# Fitting a minibinder to a Streptosporangiaceae helix-turn-helix protein

The chemical problem at this site was to cover exposed hydrocarbon while accommodating the charges around it. The target, a helix-turn-helix domain-containing protein from Streptosporangiaceae, presented leucine, isoleucine, valine and methionine side chains on its strands and a neighbouring loop, with basic and acidic groups nearby.

Target sequence: MATATREKTGRPLRPRMPVPDPEVQPLLTVPEMGLIFGMSRASAYKAAHSDDIPTIRVGKLIMIPTAKLRELLGLS

Starting binder, 70 residues: DDEPEYAEEMTLEALLRLFIRHARREPRAFRENFPLFRAYILRRARRNGDGLSRARFARYLRILERLAAQ

A model of the two together, with the target as the first chain:
Amino acid sequence: MATATREKTGRPLRPRMPVPDPEVQPLLTVPEMGLIFGMSRASAYKAAHSDDIPTIRVGKLIMIPTAKLRELLGLS
Amino acid sequence: DDEPEYAEEMTLEALLRLFIRHARREPRAFRENFPLFRAYILRRARRNGDGLSRARFARYLRILERLAAQ
């Protein structure tokens, strides 16, 4: 049971950040989404190009609506 | 192909010009998302205006608001 958690013997977990309040920060950048999910910058950009993450495209710029990300994660 | 993909690495003026281009190229998508874009732009301007004068910022914002209202 406790052996399923291996963080103490492997690479450190990536930095995390909480999903911000949409009224304070209504859009996220891709690196910020990566911090929320604990993934590398490269992995975050790969995820942002998938259909699994809500995005808004402005030319090549990718932004993530905070409120929609909170809905995806089951947050209010 | 030479546009940055990272908003935080763009100057505020470059970002405003990118939003104007987006509004002209994809007006429906721009209008639907304008409240989010406006909030981001205002937050960015409060943190660091990158030397852009208040008068020039206001002019860009008025353009965006007009495009969002059409």
């Amino acid at each position: 049971m406790a052996t399923a958690t291996r963080e103490k013997t492997g690479r450190p977990l990536r930095p995390r950040m909480p999903v911000p309040d949409p009224e304070v920060q209504p859009l996220l950048t891709v690196p910020e989404m990566g911090l929320i999910f604990g993934m590398s910058r490269a992995s975050a950009y790969k995820a942002a190009h998938s259909d699994d993450i809500p995005t808004i495209r402005v030319g090549k710029l990718i932004m993530i609506p905070t409120a929609k990300l909170r809905e995806l994660l089951g947050l209010s | 192909d030479d546009e940055p993909e990272y908003a935080e690495e763009m100057t505020l003026e470059a970002l405003l010009r990118l939003f104007i281009r987006h509004a002209r190229r994809e007006p429906r998508a721009f209008r639907e998302n304008f409240p989010l874009f406006r909030a981001y732009i205002l937050r960015r301007a409060r943190r660091n205006g990158d030397g852009l004068s208040r008068a020039r910022f206001a002019r860009y914002l008025r353009i965006l608001e007009r495009l969002a209202a059409q």

All structures and outcomes here came from computation, and none was measured by experiment. Each design was made from the incumbent, meaning the best binder up to that point, and compared with it. Mutations always refer to the binder.

## The target's strands and the loop at Pro26

The first design carried p.Leu18Met, and with it the binder's predicted hold on the target stayed about the same. Leu18, in the binder's first helix, lay against the target's Val58 and Leu61, and methionine reached the same pair. The binder's Glu8 also picked up a contact with the target's Thr29. Either hydrophobic side chain apparently served, and the starting binder remained the incumbent.

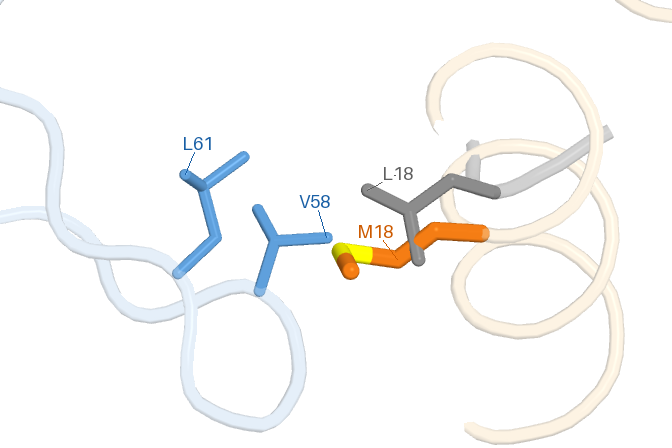
The p.Leu18Met mutation beside the target's Val58 and Leu61, with the old side chain gray, the new one orange and target residues blue. Each close-up shows one of several predicted models, with close polar atoms joined by dashes; some don't hold up in repeat predictions, and the text doesn't count them.

According to the prediction, p.His22Trp with p.Leu36Ile made the binder worse at holding the target. His22 in the first helix had rested on the target's Val58, and Leu36 in the second on its Pro26 and Leu27. The variant could not be placed reliably, so neither the bulkier ring nor the branch next to the backbone could be singled out.

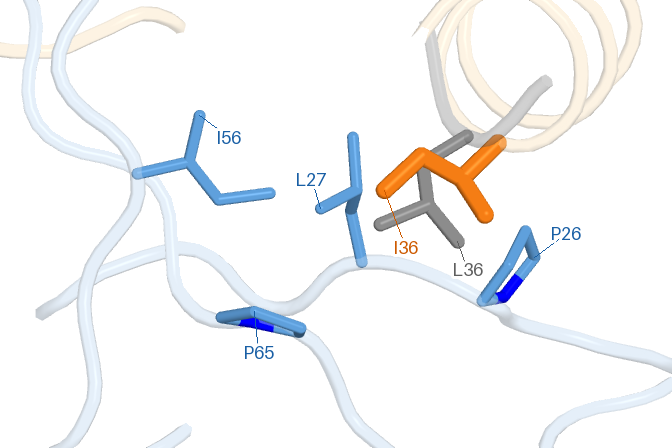
The p.Leu36Ile mutation with the target's Pro26, Leu27, Ile56 and Pro65.

The next design, p.Leu36Phe alone, was a predicted regression from the incumbent. Leucine's fit against the target's Pro26 and Leu27 gave way to an uncertain binding geometry. Phenylalanine is also hydrophobic, so I inferred that its broad, rigid ring was a poor shape for this spot.

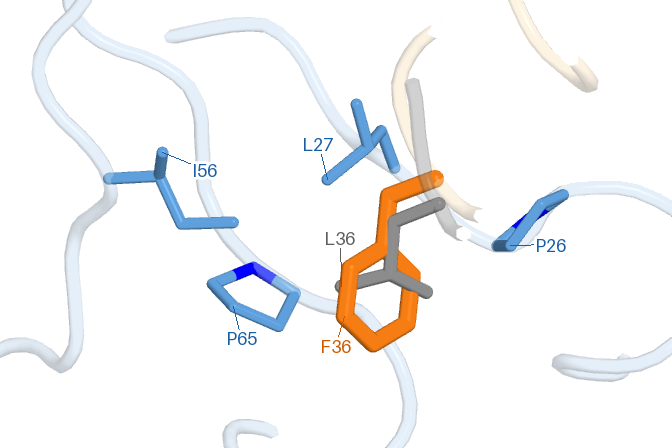
The p.Leu36Phe mutation with the target's Pro26, Leu27, Ile56 and Pro65.

## The binder's N-terminal loop and helical faces

Combining p.Glu5Phe with p.His22Trp gave a large predicted setback. Glu5, in the binder's N-terminal loop, had lain against the target's Lys60, and His22 against its Val58. Phenylalanine removed a negative charge from beside a lysine, which may have mattered, but no trustworthy model of the complex emerged to separate that from the tryptophan's effect.

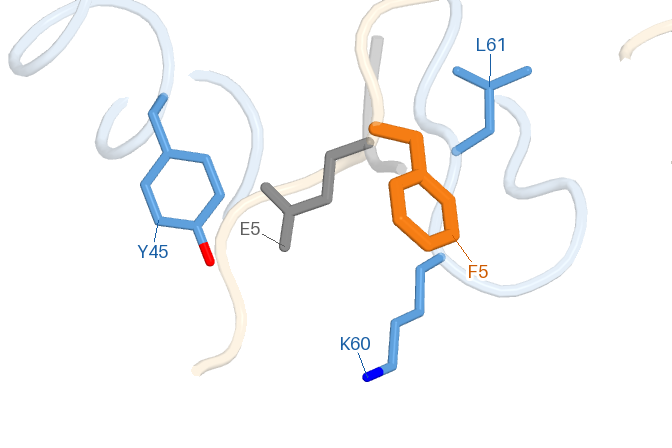
The p.Glu5Phe mutation with the target's Tyr45, Lys60 and Leu61.

With p.Glu3Ala and p.Glu8Thr, computed engagement of the target waned. Both loop glutamates had been marginal, with Glu3 grazing the target's Lys60 and Glu8 its Thr29 and Pro31. The variant's position on the target was unresolved, and such faint starting contacts did not explain the decline.

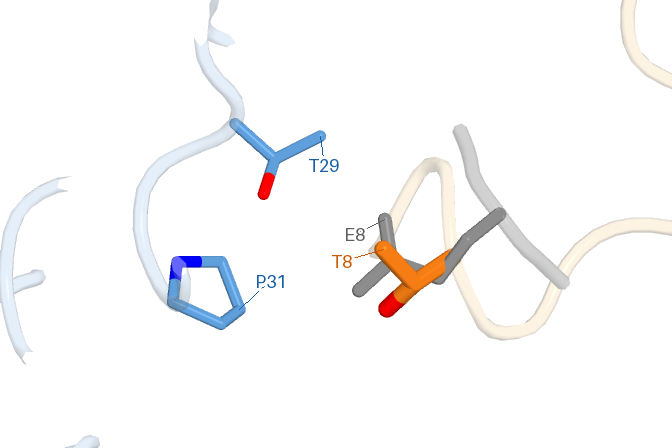
The p.Glu8Thr mutation with the target's Thr29 and Pro31.

For p.Leu15Phe plus p.Arg43Lys, the predicted verdict was a loss. Leu15 in the first helix had only brushed the target's Leu61, while Arg43 in the second leaned on its Gln25. Lysine kept the charge but lacked arginine's flat guanidinium group, and phenylalanine added bulk. With no dependable structure, either could have been responsible.

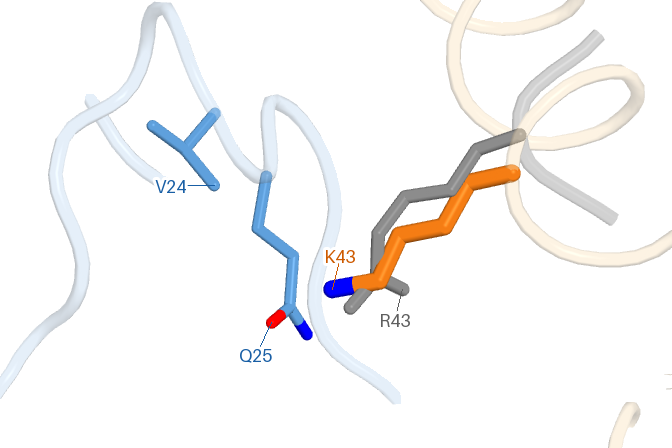
The p.Arg43Lys mutation with the target's Val24 and Gln25.

When p.Glu5Arg and p.Tyr40Met were present, the binder's predicted hold loosened. The first put a positive charge where glutamate had met the target's Lys60. The second removed a second-helix ring that had covered the target's Leu27 and Met63. Repulsion and poorer packing were both plausible, although the modelled arrangement was too uncertain to show either.

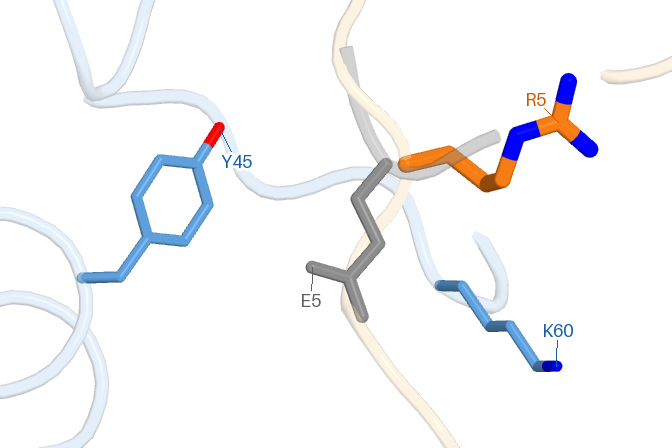
The p.Glu5Arg mutation with the target's Tyr45 and Lys60.

The prediction had p.Glu5Phe with p.Asn33Met making the binder far worse at holding the target. Glu5 had contacted the target's Lys60 and Asn33, in the second helix, its Ile56, but the variant found no convincing placement. Every design replacing Glu5 had fared poorly, which suggested keeping it, though each had carried a second mutation.

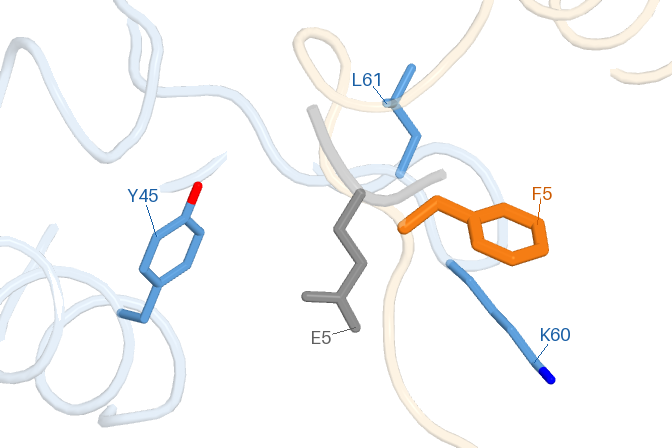
The p.Glu5Phe mutation with the target's Tyr45, Lys60 and Leu61.

The pair p.Phe37Val and p.Arg43Ser entered as a predicted step down from the incumbent. From the second helix, Phe37 had spanned the target's Leu27, Ile56 and Val58, joining loop and strand surfaces, while Arg43 met its Gln25. The shorter replacements probably left some of that surface uncovered, but no reliable complex was available to check.

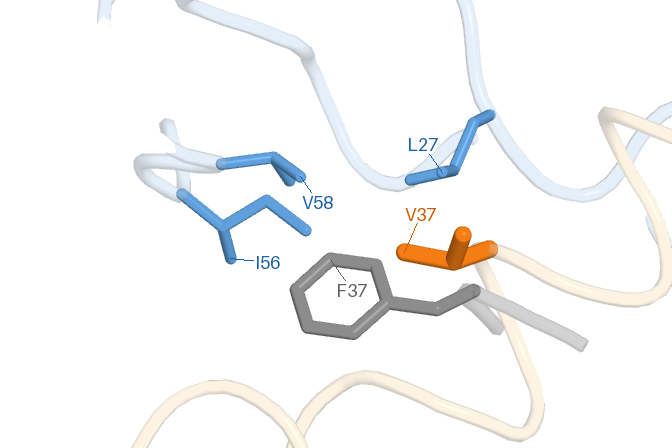
The p.Phe37Val mutation with the target's Leu27, Ile56 and Val58.

## The rim, from the target's Ile56 to Arg41

On its own, p.Asn33Ser amounted to a neutral change in the prediction. Asparagine had sat against the target's Ile56, which the smaller serine only skimmed, and the binder's Tyr6 gained a contact with the target's Val30. Close packing at position 33 seemed dispensable. The starting binder was still the incumbent.

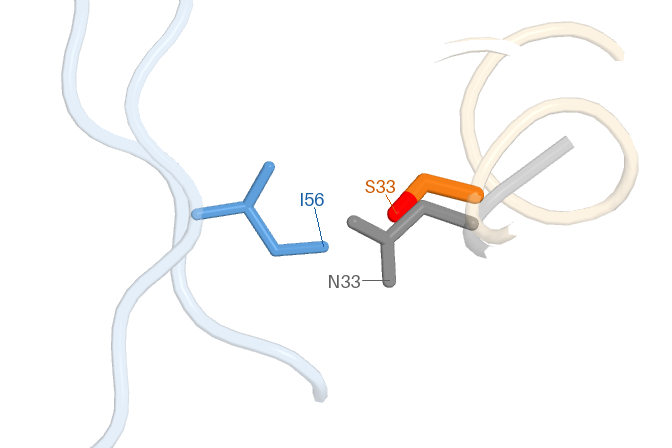
The p.Asn33Ser mutation beside the target's Ile56.

With p.Tyr6Ser and p.Leu36Met, predicted engagement intensified greatly, and this design became the incumbent. Tyr6 in the binder's loop had hydrogen-bonded to the target's Arg41 and lain against Arg41 and Tyr45, whereas serine touched the target's Pro31. Met36 kept leucine's contacts with the target's Pro26 and Leu27 and also reached Pro65.

The binder's loop shifted its contacts too: Glu8 hydrogen-bonded to and rested on the target's Thr29, and Met10 replaced Ala7 against the target's Leu61. A smaller residue may have let the loop settle, or flexible methionine may have fitted its patch better. The two mutations shared the credit.

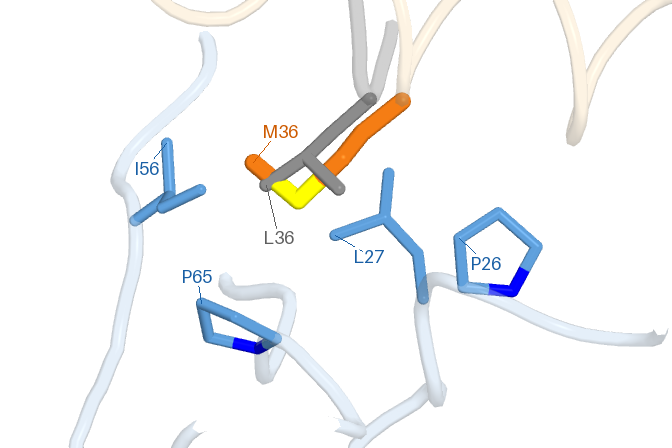
The p.Leu36Met mutation with the target's Pro26, Leu27, Ile56 and Pro65.

The computed verdict on p.Ala7Thr with p.Arg43Thr was a heavy loss. The binder's Ala7 had been in glancing contact with the target's Thr29, Leu61 and Met63, and Arg43 had rested on its Gln25. Threonine might have crowded the loop, and at position 43 it was both shorter and less suited to a helix. The complex was too uncertain to settle the matter.

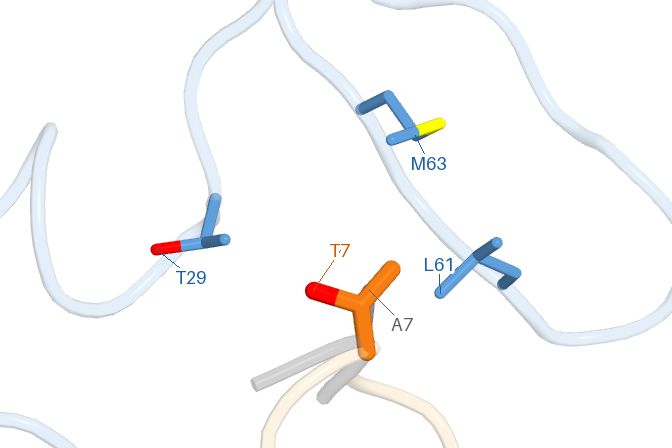
The p.Ala7Thr mutation with the target's Thr29, Leu61 and Met63.

With p.Ser6Asp in place, the predicted hold tightened greatly, making a new incumbent. Aspartate kept serine's contact with the target's Pro31 and added a salt bridge to its Arg41. Elsewhere in the binder's loop, Glu3 met the target's Lys60 and hydrogen-bonded to its backbone, and Glu5 hydrogen-bonded to the target's His49. The binder's Glu8 left the target's Thr29, but also escaped a close approach to the like-charged target Glu32.

This single mutation isolated the benefit of aspartate over serine. The likeliest reason was that a short acid could pair with the arginine, where tyrosine had offered a neutral hydrogen bond and serine no bond to it, although the loop's other changes may have contributed.

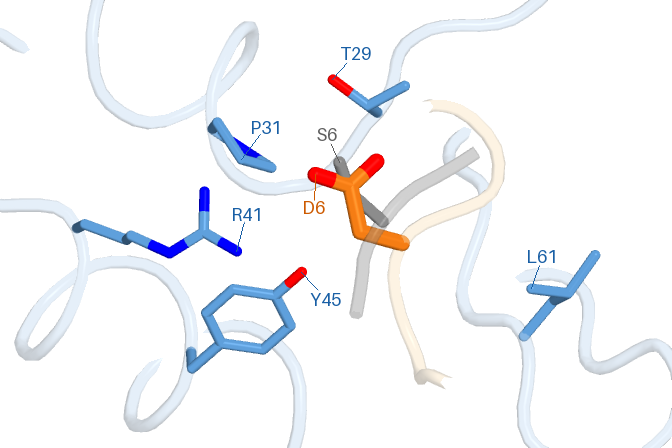
The p.Ser6Asp mutation with the target's Thr29, Pro31, Arg41, Tyr45 and Leu61.

## The hydrophobic patch and its polar borders

By prediction, p.Leu18Val with p.Arg43Ser left the binder worse at holding the target. Valine still reached the target's Val58 and Leu61. Arg43, however, had both rested on and hydrogen-bonded to the target's Gln25, and serine made no lasting contact. The binder's Glu3 also lost its bond to the target's Lys60 backbone. The contacts pointed more toward position 43, without clearing the smaller valine.

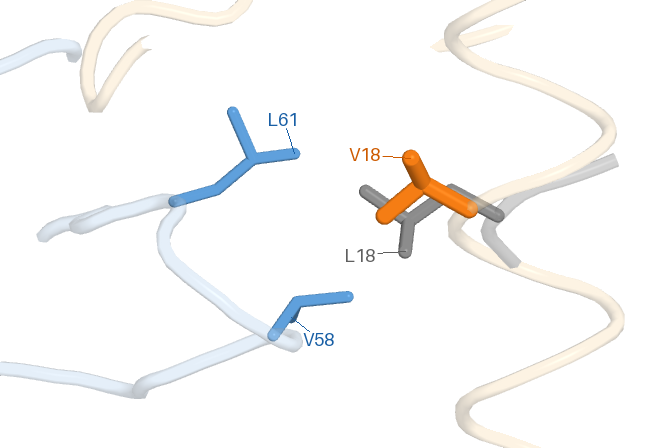
The p.Leu18Val mutation with the target's Val58 and Leu61.

Against the incumbent, p.Glu32Arg registered essentially no predicted change and was not kept. This was the binder's own Glu32, in the second helix, and neither it nor the arginine held any steady contact with the target. Even a charge reversal seemed to matter little there.

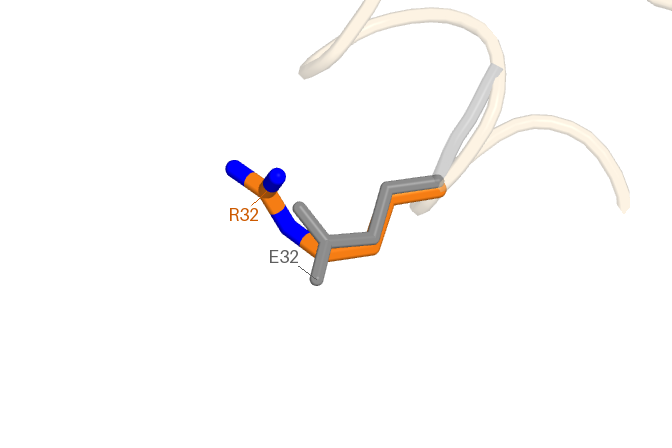
The p.Glu32Arg mutation, with no target residue close enough to be drawn.

Taken together, p.Glu8Asp and p.Tyr40Phe were a predicted improvement and became the incumbent. Glu8 had grazed the target's Thr29, and aspartate stayed clear. Tyr40 had by then been resting only on the target's Met63, whereas phenylalanine covered Leu27, Thr29 and Met63. The binder's Phe19 gained the target's Leu61 and Met63, and Glu5 regained the target's Lys60. Meanwhile, the binder's Ala7 and Met10 left the target's Leu61, and Asn33 left its Ile56.

Removing the hydroxyl plausibly let the ring sit better on a largely nonpolar surface, though no design separated this from the shortened acid.

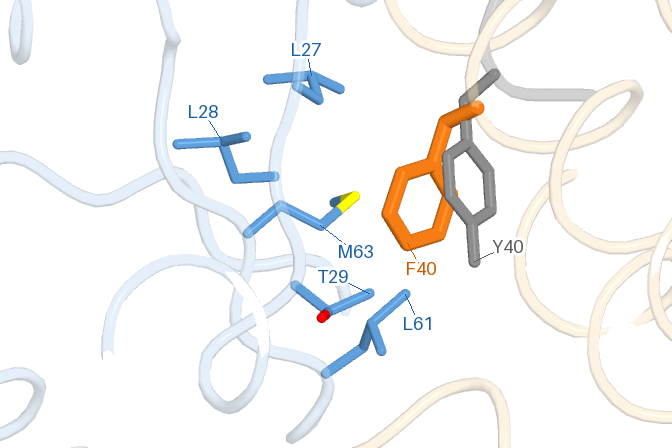
The p.Tyr40Phe mutation with the target's Leu27, Leu28, Thr29, Leu61 and Met63.

Modelled engagement fell off with p.Asp1Met and p.Glu3Val. At the binder's N-terminal tip, Asp1 had lightly touched the target's Lys60, and Glu3 its Gly59 and Lys60. Neither hydrophobic replacement kept a stable contact. The acids may have supplied a loose attraction to the lysine, which would also fit the earlier design containing p.Glu3Ala.

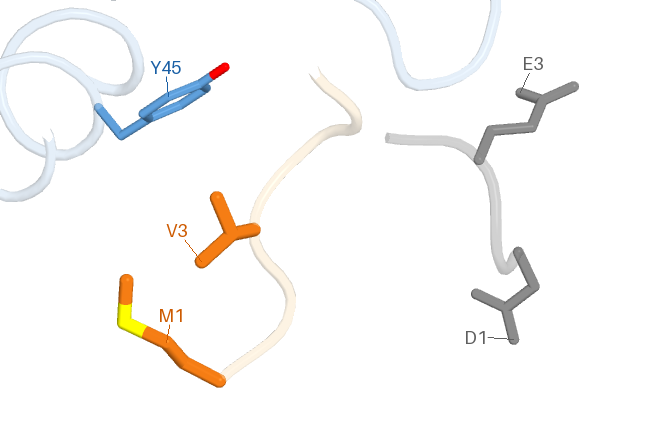
The p.Glu3Val and p.Asp1Met mutations, with the old binder laid onto the new pose and the target's Tyr45 drawn.

For p.Phe19Leu with p.Phe37Tyr, the prediction returned a large loss. Phe19 in the first helix had covered the target's Val58, Leu61 and Met63, and leucine held none of them steadily. Tyr37 kept the target's Leu27, Ile56 and Met63 but lost Val58. The binder's Glu5 also came off the target's Ile62, and a new salt bridge from the binder's Arg47 to the target's Glu32 did not compensate. Thinner coverage of the strands was the probable cause, with the blame unassigned between the mutations.

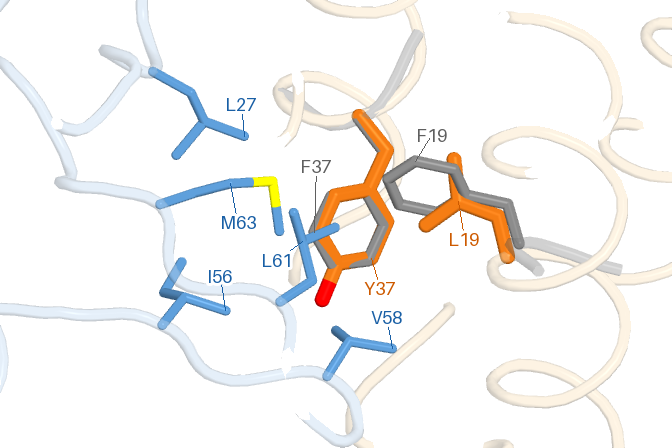
The p.Phe37Tyr and p.Phe19Leu mutations with the target's Leu27, Ile56, Val58, Leu61 and Met63.

Once p.Met36Phe was introduced, the predicted hold loosened sharply. Methionine had lain across the target's Pro26 and Leu27, while phenylalanine retained only Leu27. The binder's Phe19 lost the target's Leu61, although Ala7 regained that residue and Asn33 returned to the target's Ile56. Phenylalanine had now hurt as a single mutation in two backgrounds, suggesting that the ring disturbed how the helices sat.

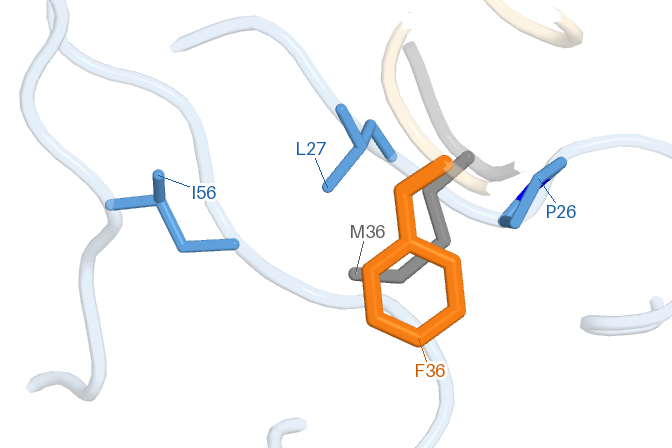
The p.Met36Phe mutation with the target's Pro26, Leu27 and Ile56.

## The interface as a whole

The best design carried p.Tyr6Asp (by way of serine), p.Glu8Asp, p.Leu36Met and p.Tyr40Phe. It was predicted to bind far better than the starting binder, with a confidently modelled interface.

Final sequence: DDEPEDADEMTLEALLRLFIRHARREPRAFRENFPMFRAFILRRARRNGDGLSRARFARYLRILERLAAQ

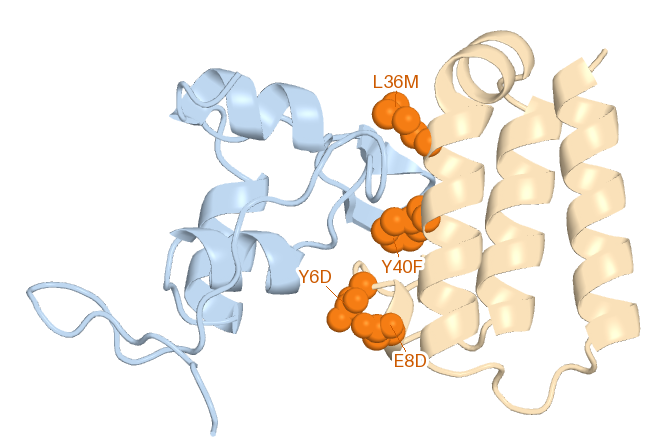
The whole final complex, with the target pale blue, the binder pale orange and the side chains that differ from the start as orange spheres.

The predictions favored a hydrophobic centre, with binder phenylalanines at 19, 37 and 40 jointly covering the target's Leu27, Ile56, Val58, Leu61 and Met63. The binder's Leu18, for which methionine also served, and His22 completed the cover on the target's Val58. Against the target's Pro26 and Leu27, they favored a flexible aliphatic residue such as methionine at binder position 36, with Ala39 beside the proline.

Around that centre, they favored an acidic binder loop. Asp6, the best-isolated gain, joined Glu9 in pairing with the target's Arg41. Glu5 hydrogen-bonded to the target's His49, lay against its Lys60 and Ile62, and made a backbone-to-backbone bond with Ile62. At the other edge, the binder's long, basic Arg43 hydrogen-bonded to the target's Gln25 and formed a salt bridge with the target's Glu32. Binder positions 32 and 33 tolerated the substitutions tried.

The clearest thing to avoid was phenylalanine at binder position 36. On the weaker evidence of paired mutations, the predictions also disfavored removing the N-terminal acids, replacing Arg43, putting tryptophan at 22, or giving up phenylalanine at 19 or 37.